Interviewer: The target is an SMI1/KNR4 family protein from Pseudomonas, and the binder is an 82-residue minibinder.
Target sequence: MQLPDAYVQMLNSADGFSLQNGVILYSSSELVERNKTLEVDKYASAYLAIGDDSGGRSIMLPLAGKGVYLVDQGSMDSDEFKRIGMSLTDWITDGCVI
Starting binder sequence: MIKIEKDDEEILEKLREVLKELLEKAKKEGEVEAWVKKGKAYYRIFIQAPRPERVIVNINKYVDGKDVKYVLLSLKDLEALQ

The two are predicted to dock like this:
């Protein structure tokens, strides 16, 4: 499965970073292991966990389509995803607000 | 987290007994959050276990009010420590 273009561009510009609001965006070297830990391919296979809020919620990016979403890590259930950005680029430009 | 760093191991050992107790509570109640003081540090422990096969543990360490370490673990990570 190919990574979304906007996400690849983000990783090329800044390969992993954290913000004062607790948001962590995973580096390319962490990405696979974080998604394995969270079992994303089992619980939300159409999505990628690109980060977390360092407090129990994951930041989810769809592999196809638009949006950035937040979900409790315990459920990892797409029915419970809360949209927090209209697109990855918009979400980052707006300051990674959760 | 597939690779446990040295700092993570020290935190887990320090919190070992509390984590055992909270894990049992989280399995019964679906989740649990607790704050624990050890020496100069405060730890926020948040365990989400809504299903038998899914356990996610978040640990934040605070010193002087600052979040200085964050640990994310799955059930598999917990089992590998035993």
């Amino acid at each position: 499965m190919q990574l979304p273009d906007a996400y690849v561009q983000m990783l090329n510009s800044a390969d992993g970073f954290s913000l004062q609001n607790g948001v962590i965006l995973y580096s390319s070297s962490e990405l696979v292991e974080r998604n394995k830990t969270l079992e994303v391919d089992k619980y939300a296979s159409a999505y990628l966990a690109i980060g977390d809020d360092s407090g129990g919620r994951s930041i989810m990016l769809p592999l196809a389509g638009k949006g950035v979403y937040l979900v409790d890590q315990g459920s990892m259930d797409s029915d419970e995803f809360k949209r927090i950005g209209m697109s990855l680029t918009d979400w980052i430009t707006d300051g990674c607000v959760i | 987290m597939i690779k446990i760093e040295k700092d993570d191991e020290e935190i887990l050992e320090k919190l070992r007994e509390v984590l055992k107790e909270l894990l049992e509570k989280a399995k019964k109640e679906g989740e649990v959050e607790a704050w624990v003081k050890k020496g100069k540090a405060y730890y926020r422990i948040f365990i989400q276990a809504p299903r038998p096969e899914r356990v996610i543990v978040n640990i934040n360490k605070y010193v002087d009010g600052k979040d200085v370490k964050y640990v994310l673990l799955s059930l598999k990570d917990l089992e590998a420590l035993q």

Designer: Every structure and every binding effect discussed here is a computed estimate, not a measurement, and only experiments could confirm it.

Interviewer: The first round makes one replacement in the starting design, D67L, on the binder's strand 4. What does swapping that acid for a greasy side chain do?

Designer: Very little: predicted affinity stays about level, so the starting design remains the best design so far. D67 has no steady contact with the target, and L67 only grazes the target's S54. Small shifts elsewhere go both ways. The binder's Y70 gains a hydrogen bond to target D52 but no longer packs against S54. A plausible reading is that position 67 sits too far from the target for its chemistry to matter much.

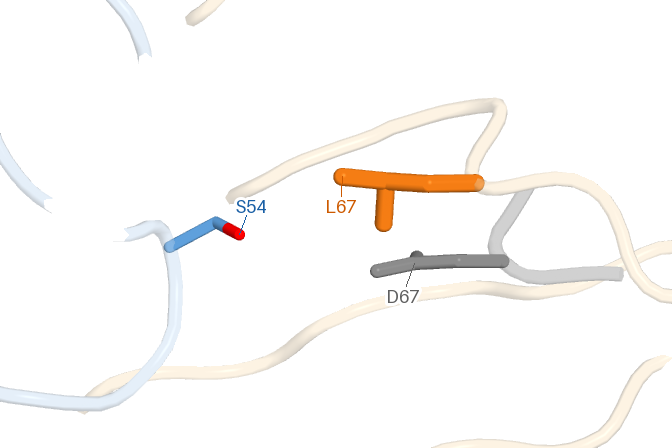
D67L on the binder, with the old side chain in gray, the new one in orange and the target's S54 in blue. Each close-up shows one of several predicted models, with close polar atoms joined by dashes; the text counts only contacts that most of the models share.

Interviewer: Next come three replacements together, again in the starting design: R44E and Q48R on strand 2, and Y70N on strand 4. How does the trio fare?

Designer: It underperforms the best design so far in silico and is set aside. R44 starts with a hydrogen bond to the backbone of target G55, and E44 keeps only a slight touch on S54. Q48 bonds to the backbone of G56 and G74; R48 bonds to the backbone of G55 instead and forms a salt bridge with target D72. Y70 packs against I24, D52 and S54, while N70 keeps I24 and bonds to R34. The whole binder also shifts. The salt bridge is sensible chemistry, but it evidently doesn't make up for the rest, and the trio can't say which replacement costs most.

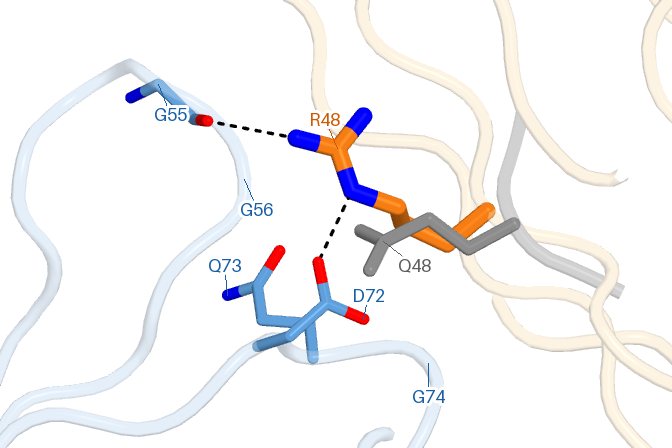
Q48R, shown with target residues G55, G56, D72, Q73 and G74.

Interviewer: Another trio, made in the same starting design: R44D and Q48W on strand 2, with L72V on strand 4. What is the prediction?

Designer: The trio is expected to be a much weaker binder, so it is not kept. The model finds no dependable placement for it, which means there are no new contacts to interpret. What is put at risk is clear enough: the hydrogen bonds from R44 and Q48 to the target's glycine backbone, and the light contacts L72 makes with several residues, R34 and L38 among them. W48 can't replace both of Q48's backbone bonds, which may contribute, but the three changes can't be separated.

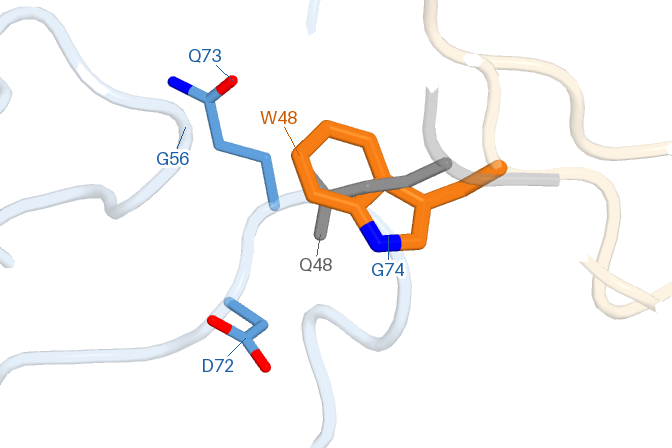
Q48W, shown with target residues G56, D72, Q73 and G74.

Interviewer: The following round also changes three positions in the starting design: E53D and R54Q in the loop before strand 3, and D77P in helix 2. Where does that land?

Designer: Predicted affinity decreases sharply, and the starting design stays in place. Again no reliable pose emerges. R54 is the busiest of the three beforehand, with hydrogen bonds to the backbone of target L38, Q73 and G74 and packing against Y43. E53 and D77 only graze the target. Glutamine is shorter than arginine and uncharged, so it may not reach all those partners. Proline can also disturb a helix, though, so the blame can't be assigned.

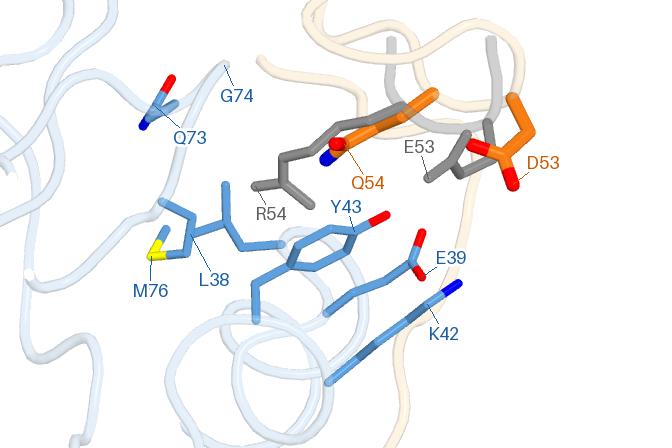
R54Q and E53D, with the variant laid onto the earlier design's pose and target residues L38, E39, K42, Y43, Q73, G74 and M76 drawn.

Interviewer: Now a single replacement at a position already seen, Q48S, still in the starting design. Does a small polar side chain do the job there?

Designer: Not as well: the change is predicted to weaken binding, and it isn't adopted. S48 keeps a hydrogen bond to the backbone of target G74 and gains one to D72, but it loses the bond to G56 and the packing on G74. Nearby, R44 lets go of G55. Serine is polar like glutamine but shorter, so the likely problem is reach.

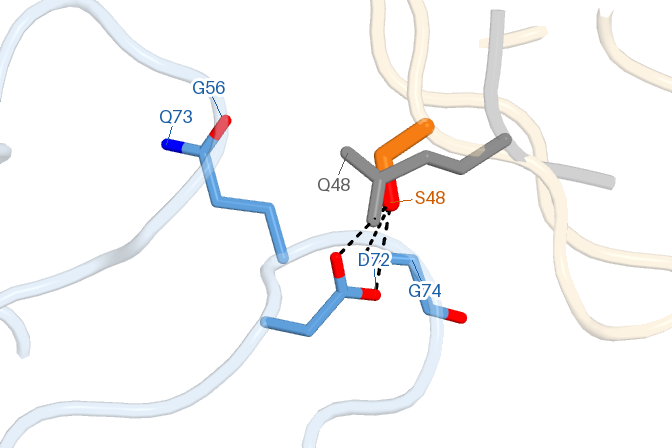
Q48S, shown with target residues G56, D72, Q73 and G74.

Interviewer: On strand 3 of the starting design, N60 becomes aspartate: N60D. What changes?

Designer: N60D underperforms the best design so far, which therefore stands. N60 makes a hydrogen bond to the backbone of the target's S54; D60 merely brushes S54. Bonds from the binder's R44 and N58 to the target's glycines disappear too. The two side chains are nearly the same size, so the added negative charge is the probable cause.

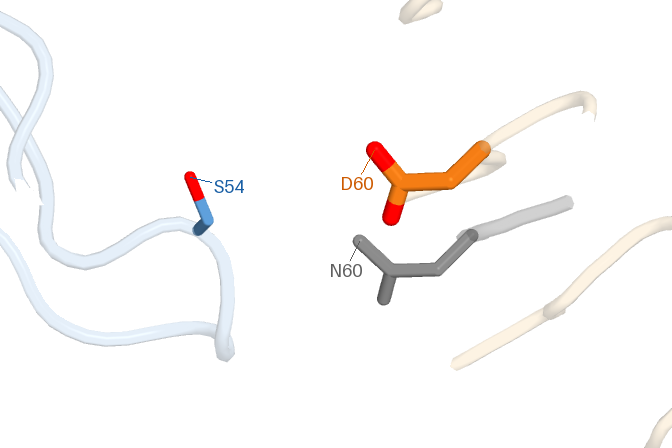
N60D, shown with the target's S54.

Interviewer: Back in the loop, R54V is tried alone in the starting design. How does that compare?

Designer: It is expected to be a far weaker binder, and the starting design is retained. R54's hydrogen bonds to the backbone of L38, Q73 and G74 all go, along with its packing on Y43. In the prediction the binder takes up a different pose altogether, with V54 against target L11 and D15. Valine can't form side-chain hydrogen bonds, so this arginine may well help hold the binder in its original place.

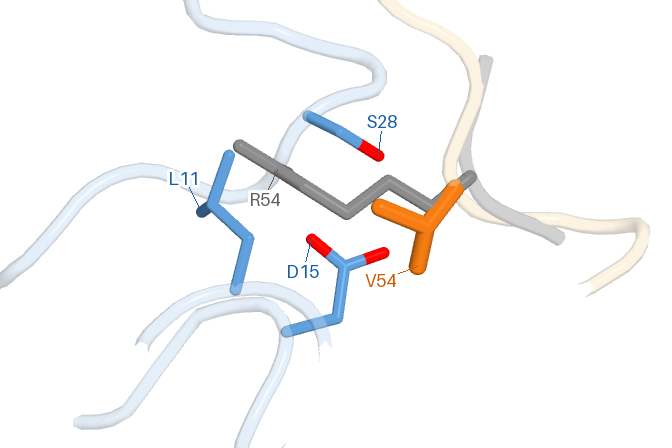
R54V, with the old binder laid onto the new pose and target residues L11, D15 and S28 drawn.

Interviewer: Position 48 comes up once more, as the single replacement Q48F in the starting design. What does an aromatic ring do there?

Designer: Predicted affinity drops by a wide margin, so the glutamine stays. The model gives no trustworthy placement for F48, leaving only the old contacts to reason from: hydrogen bonds to the backbone of target G56 and G74, plus packing on G74. Phenylalanine has no side-chain group to make such bonds, which fits a large loss.

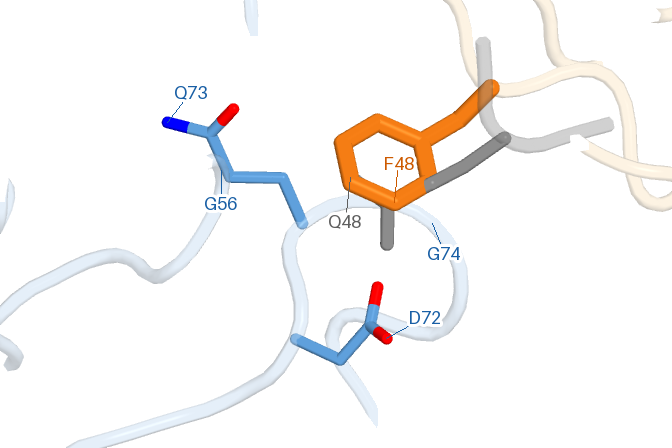
Q48F, shown with target residues G56, D72, Q73 and G74.

Interviewer: I56H, on strand 3 of the starting design, trades a greasy side chain for a polar ring. What is the result?

Designer: The variant is predicted to bind much more weakly and is dropped. I56 packs against the target's Q73, and with H56 the predicted pose is no longer reliable. Histidine is more polar and shaped differently, so it probably suits this packing spot poorly, though without a firm pose that remains a guess.

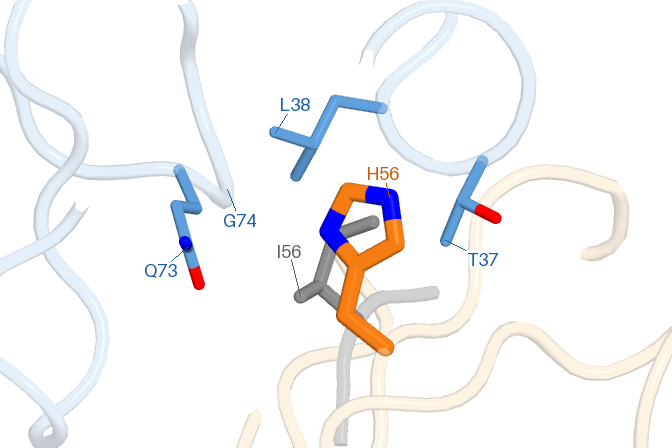
I56H, shown with target residues T37, L38, Q73 and G74.

Interviewer: Two residues along the same strand, the starting design has N58. What about N58H?

Designer: That one falls far behind the best design so far, which is unchanged. N58 makes hydrogen bonds to target Q73 and to the backbone of G56; H58 only skims both residues. R44 also loses its hold on G55. The binder's Q48 picks up a bond to D72, but that doesn't rescue the prediction. Histidine is bulkier than asparagine, and that may be what spoils the fit.

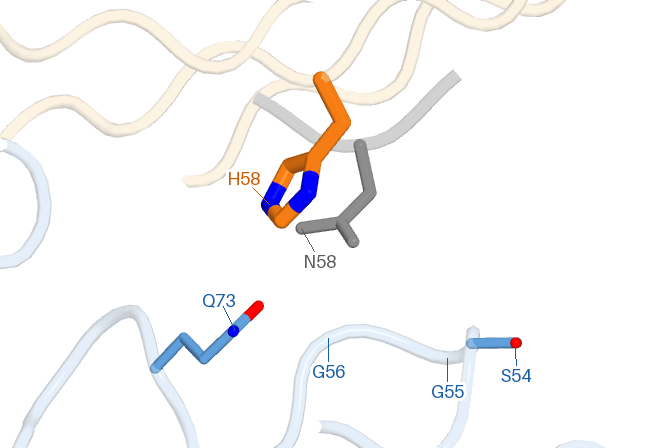
N58H, shown with target residues S54, G55, G56 and Q73.

Interviewer: Then L72Q, on strand 4 of the starting design. Does a polar side chain help at that position?

Designer: No, it is predicted to weaken binding severely, and L72 is kept. The contacts at the site don't show why. L72 makes only light contacts, whereas Q72 packs on target T37 and L38 and bonds to Q73. The losses are elsewhere: Q48, R51 and N58 each give up a hydrogen bond to the target's backbone. One inference is that a polar group is unwelcome in a spot that a nonpolar side chain had filled.

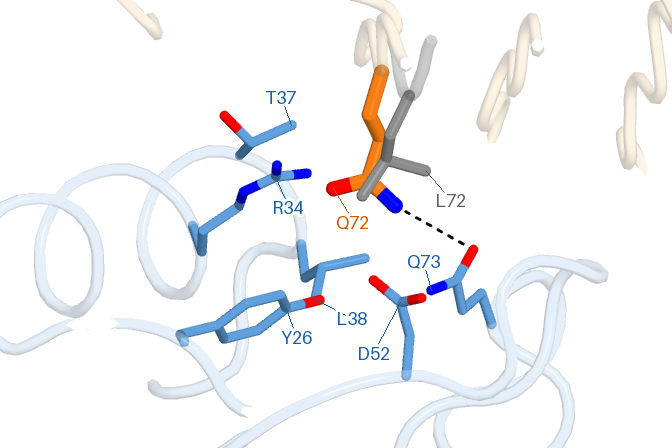
L72Q, shown with target residues Y26, R34, T37, L38, D52 and Q73.

Interviewer: Y70 is up next, alone this time: Y70Q on strand 4 of the starting design. What does losing the aromatic ring do?

Designer: It outperforms the starting design in silico and becomes the best design so far. Y70 packs on target I24, D52 and S54. Q70 gives up that packing, makes a hydrogen bond to D52, and its backbone bonds to R34. Around it, R44 switches its bond from the backbone of G55 to that of S54. Glutamine's polar end is a reasonable match for the charged D52, which may explain the gain.

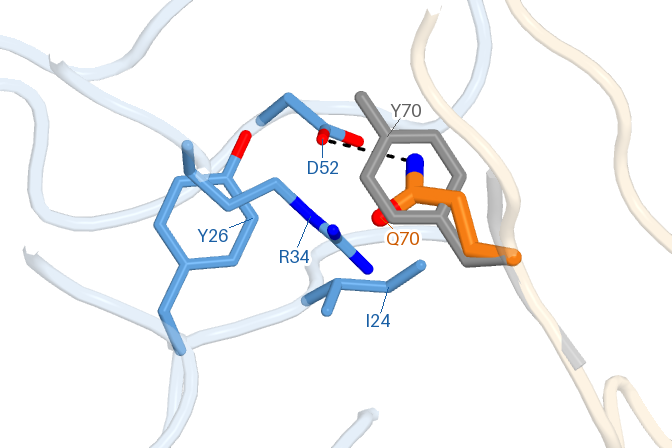
Y70Q, with the old binder laid onto the new pose and target residues I24, Y26, R34 and D52 drawn.

Interviewer: Working from the design with Q70, the next round combines I2T near the start of the chain, P50A in the loop after strand 2, and L73M on strand 4. What comes of it?

Designer: It is predicted to bind about as well as the best design so far, so nothing is carried forward. T2 packs on the target's K36, where I2 had no steady contact. P50's packing on G74 is lost with A50, and M73 touches T37 as lightly as L73 did. Gains and losses may simply cancel, but the combination hides any individual effects.

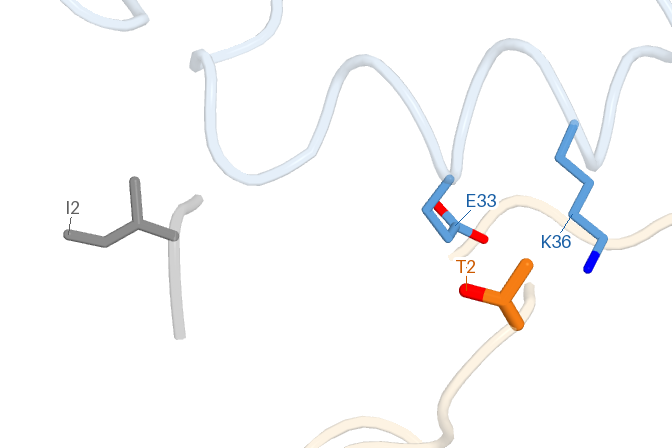
I2T, with the old binder laid onto the new pose and target residues E33 and K36 drawn.

Interviewer: In the loop of the Q70 design, R51 is replaced by serine, R51S. Is that arginine needed?

Designer: The prediction suggests so: R51S is expected to be a far weaker binder, and R51 stays. That is surprising on local contacts alone, since R51 only lightly touches target Y43, G74 and S75. S51 has no steady contact, and the binder shifts. Q48 loses its bond to D72, and R54 no longer packs on G74. Losing a long, positively charged side chain may matter here, but the contacts only partly account for so large a drop.

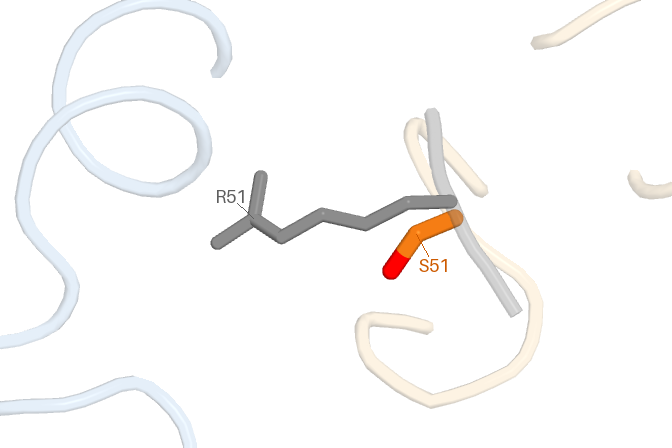
R51S, with the old binder laid onto the new pose and no target residue close enough to be drawn.

Interviewer: Position 72 returns with a subtler swap in the Q70 design: L72I, one greasy side chain for another of the same size. Does shape matter?

Designer: It seems to: predicted affinity increases, and the design carrying both Q70 and I72 is now the best design so far. The contacts don't explain the gain. L72 packs on the target's R34, T37 and L38, while I72 packs steadily only on R34. What can be said is that I72 keeps the position nonpolar; its branching close to the backbone often suits a strand, which may help the binder itself.

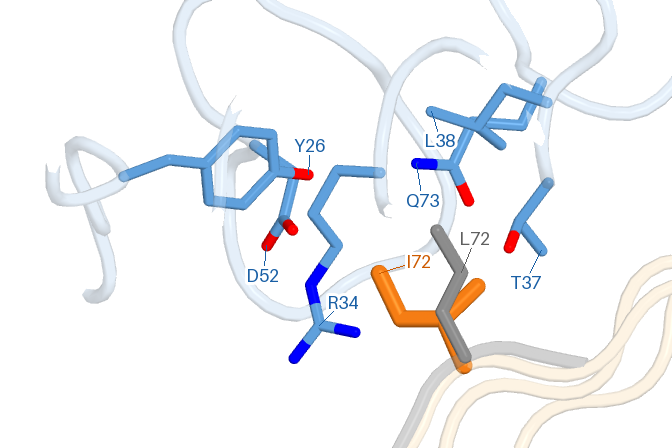
L72I, shown with target residues Y26, R34, T37, L38, D52 and Q73.

Interviewer: On strand 2 of that design, F46 gives way to a smaller greasy side chain, F46L. What is predicted?

Designer: Essentially no difference in binding, so F46 remains. The phenylalanine packs on the target's G55 and G56, and L46 touches them more lightly. The binder's E31 also ends up near target D72, two negative charges close together. Since leucine is still nonpolar, it may preserve enough of the contact to hold the prediction level.

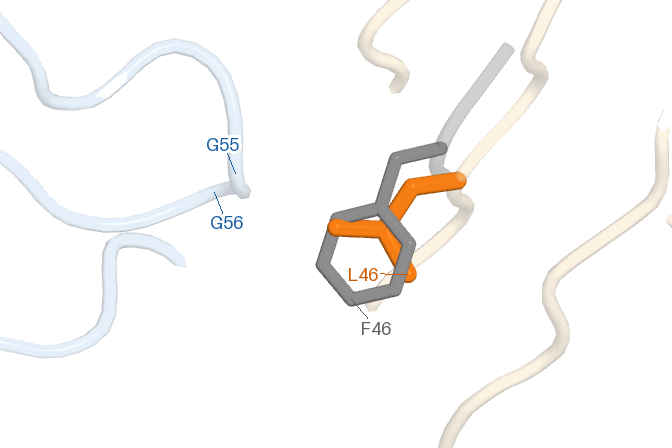
F46L, shown with target residues G55 and G56.

Interviewer: L73H puts a polar ring on strand 4 of the same design, the one with Q70 and I72. How does it do?

Designer: Badly: it is predicted to weaken binding by a large amount, and L73 is kept. Contacts offer no explanation, because both L73 and H73 only brush the target's T37. The cause may lie within the binder, where a polar histidine could be a poor stand-in for leucine, but that is conjecture.

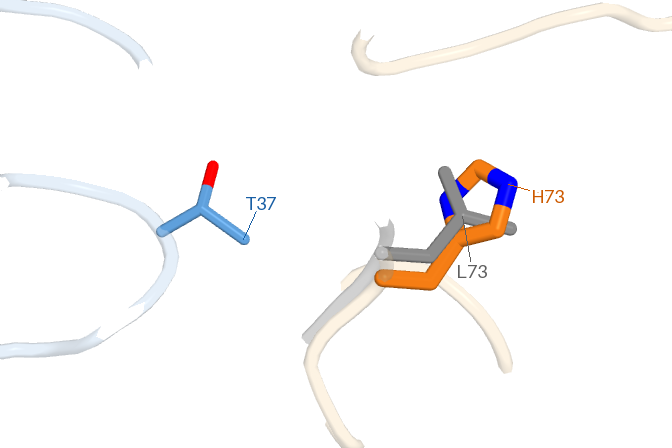
L73H, shown with the target's T37.

Interviewer: Three replacements now go into the Q70 and I72 design together: I4H near the start of the chain, K27R in helix 1 and N60F on strand 3. What happens?

Designer: The combination is expected to be a stronger binder, and all three replacements are carried forward. F60 packs on the target's S54, which N60 touches only lightly in this design, along with I24. H4 grazes E33, where I4 had no steady contact, and neither K27 nor R27 reaches the target. The extra packing from the aromatic F60 is the clearest change at the interface, but the three weren't tested apart, so none can claim the gain.

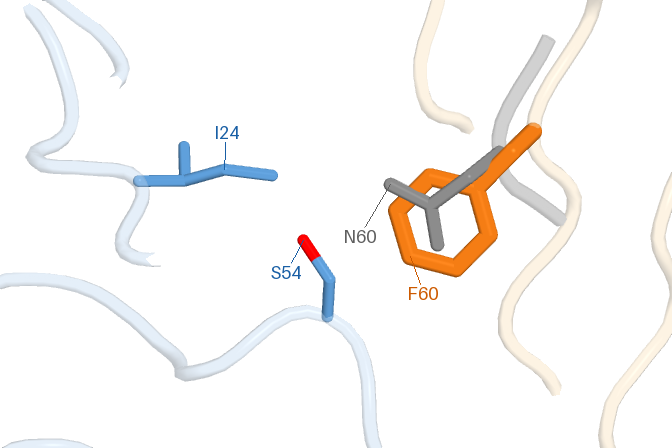
N60F, shown with target residues I24 and S54.

Interviewer: So which design finishes on top, and how does it compare with the start?

Designer: The one from that round, carrying I4H, K27R, N60F, Y70Q and L72I. It is predicted to bind far more strongly than the starting design.
Final binder sequence: MIKHEKDDEEILEKLREVLKELLEKARKEGEVEAWVKKGKAYYRIFIQAPRPERVIVNIFKYVDGKDVKQVILSLKDLEALQ

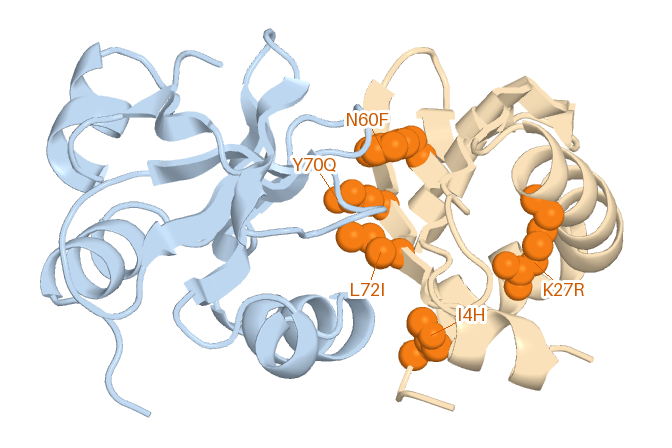
The whole final complex, with the target in pale blue, the binder in pale orange and the side chains that differ from the start as orange spheres.

Interviewer: What, then, does this target want from a binder?

Designer: The predictions favor polar side chains that can reach the backbone of the target's loops around S54 to G56 and Q73 to G74. At position 48, glutamine does this best: serine, though polar, does worse, phenylalanine much worse, and arginine and tryptophan appear only in trios that lose. N58 should stay, as histidine costs a lot. R54 looks like an anchor, reaching L38, Q73 and G74; valine fails there, and glutamine fails in company. R51 is worth keeping despite its light contacts. R44 also bonds to the loop backbone, and acids there appear only in losing trios, so caution is fair but proof is lacking.

Nonpolar side chains suit other places. I56 packs on L38 and Q73 in the final design, and histidine does poorly there. Position 72 favors isoleucine over leucine and disfavors glutamine; valine remains unclear. Position 73 does poorly with histidine, while methionine is tolerated within a neutral trio. At 46, phenylalanine and leucine come out level.

Position 70 favors glutamine, close to target D52 and R34, over tyrosine; asparagine was seen only in a losing trio. At 60, avoid aspartate; phenylalanine looks promising against S54, though it arrived with two other changes. The broad lesson is to match both chemistry and reach: extra contacts alone, as L72Q shows, don't guarantee a better prediction.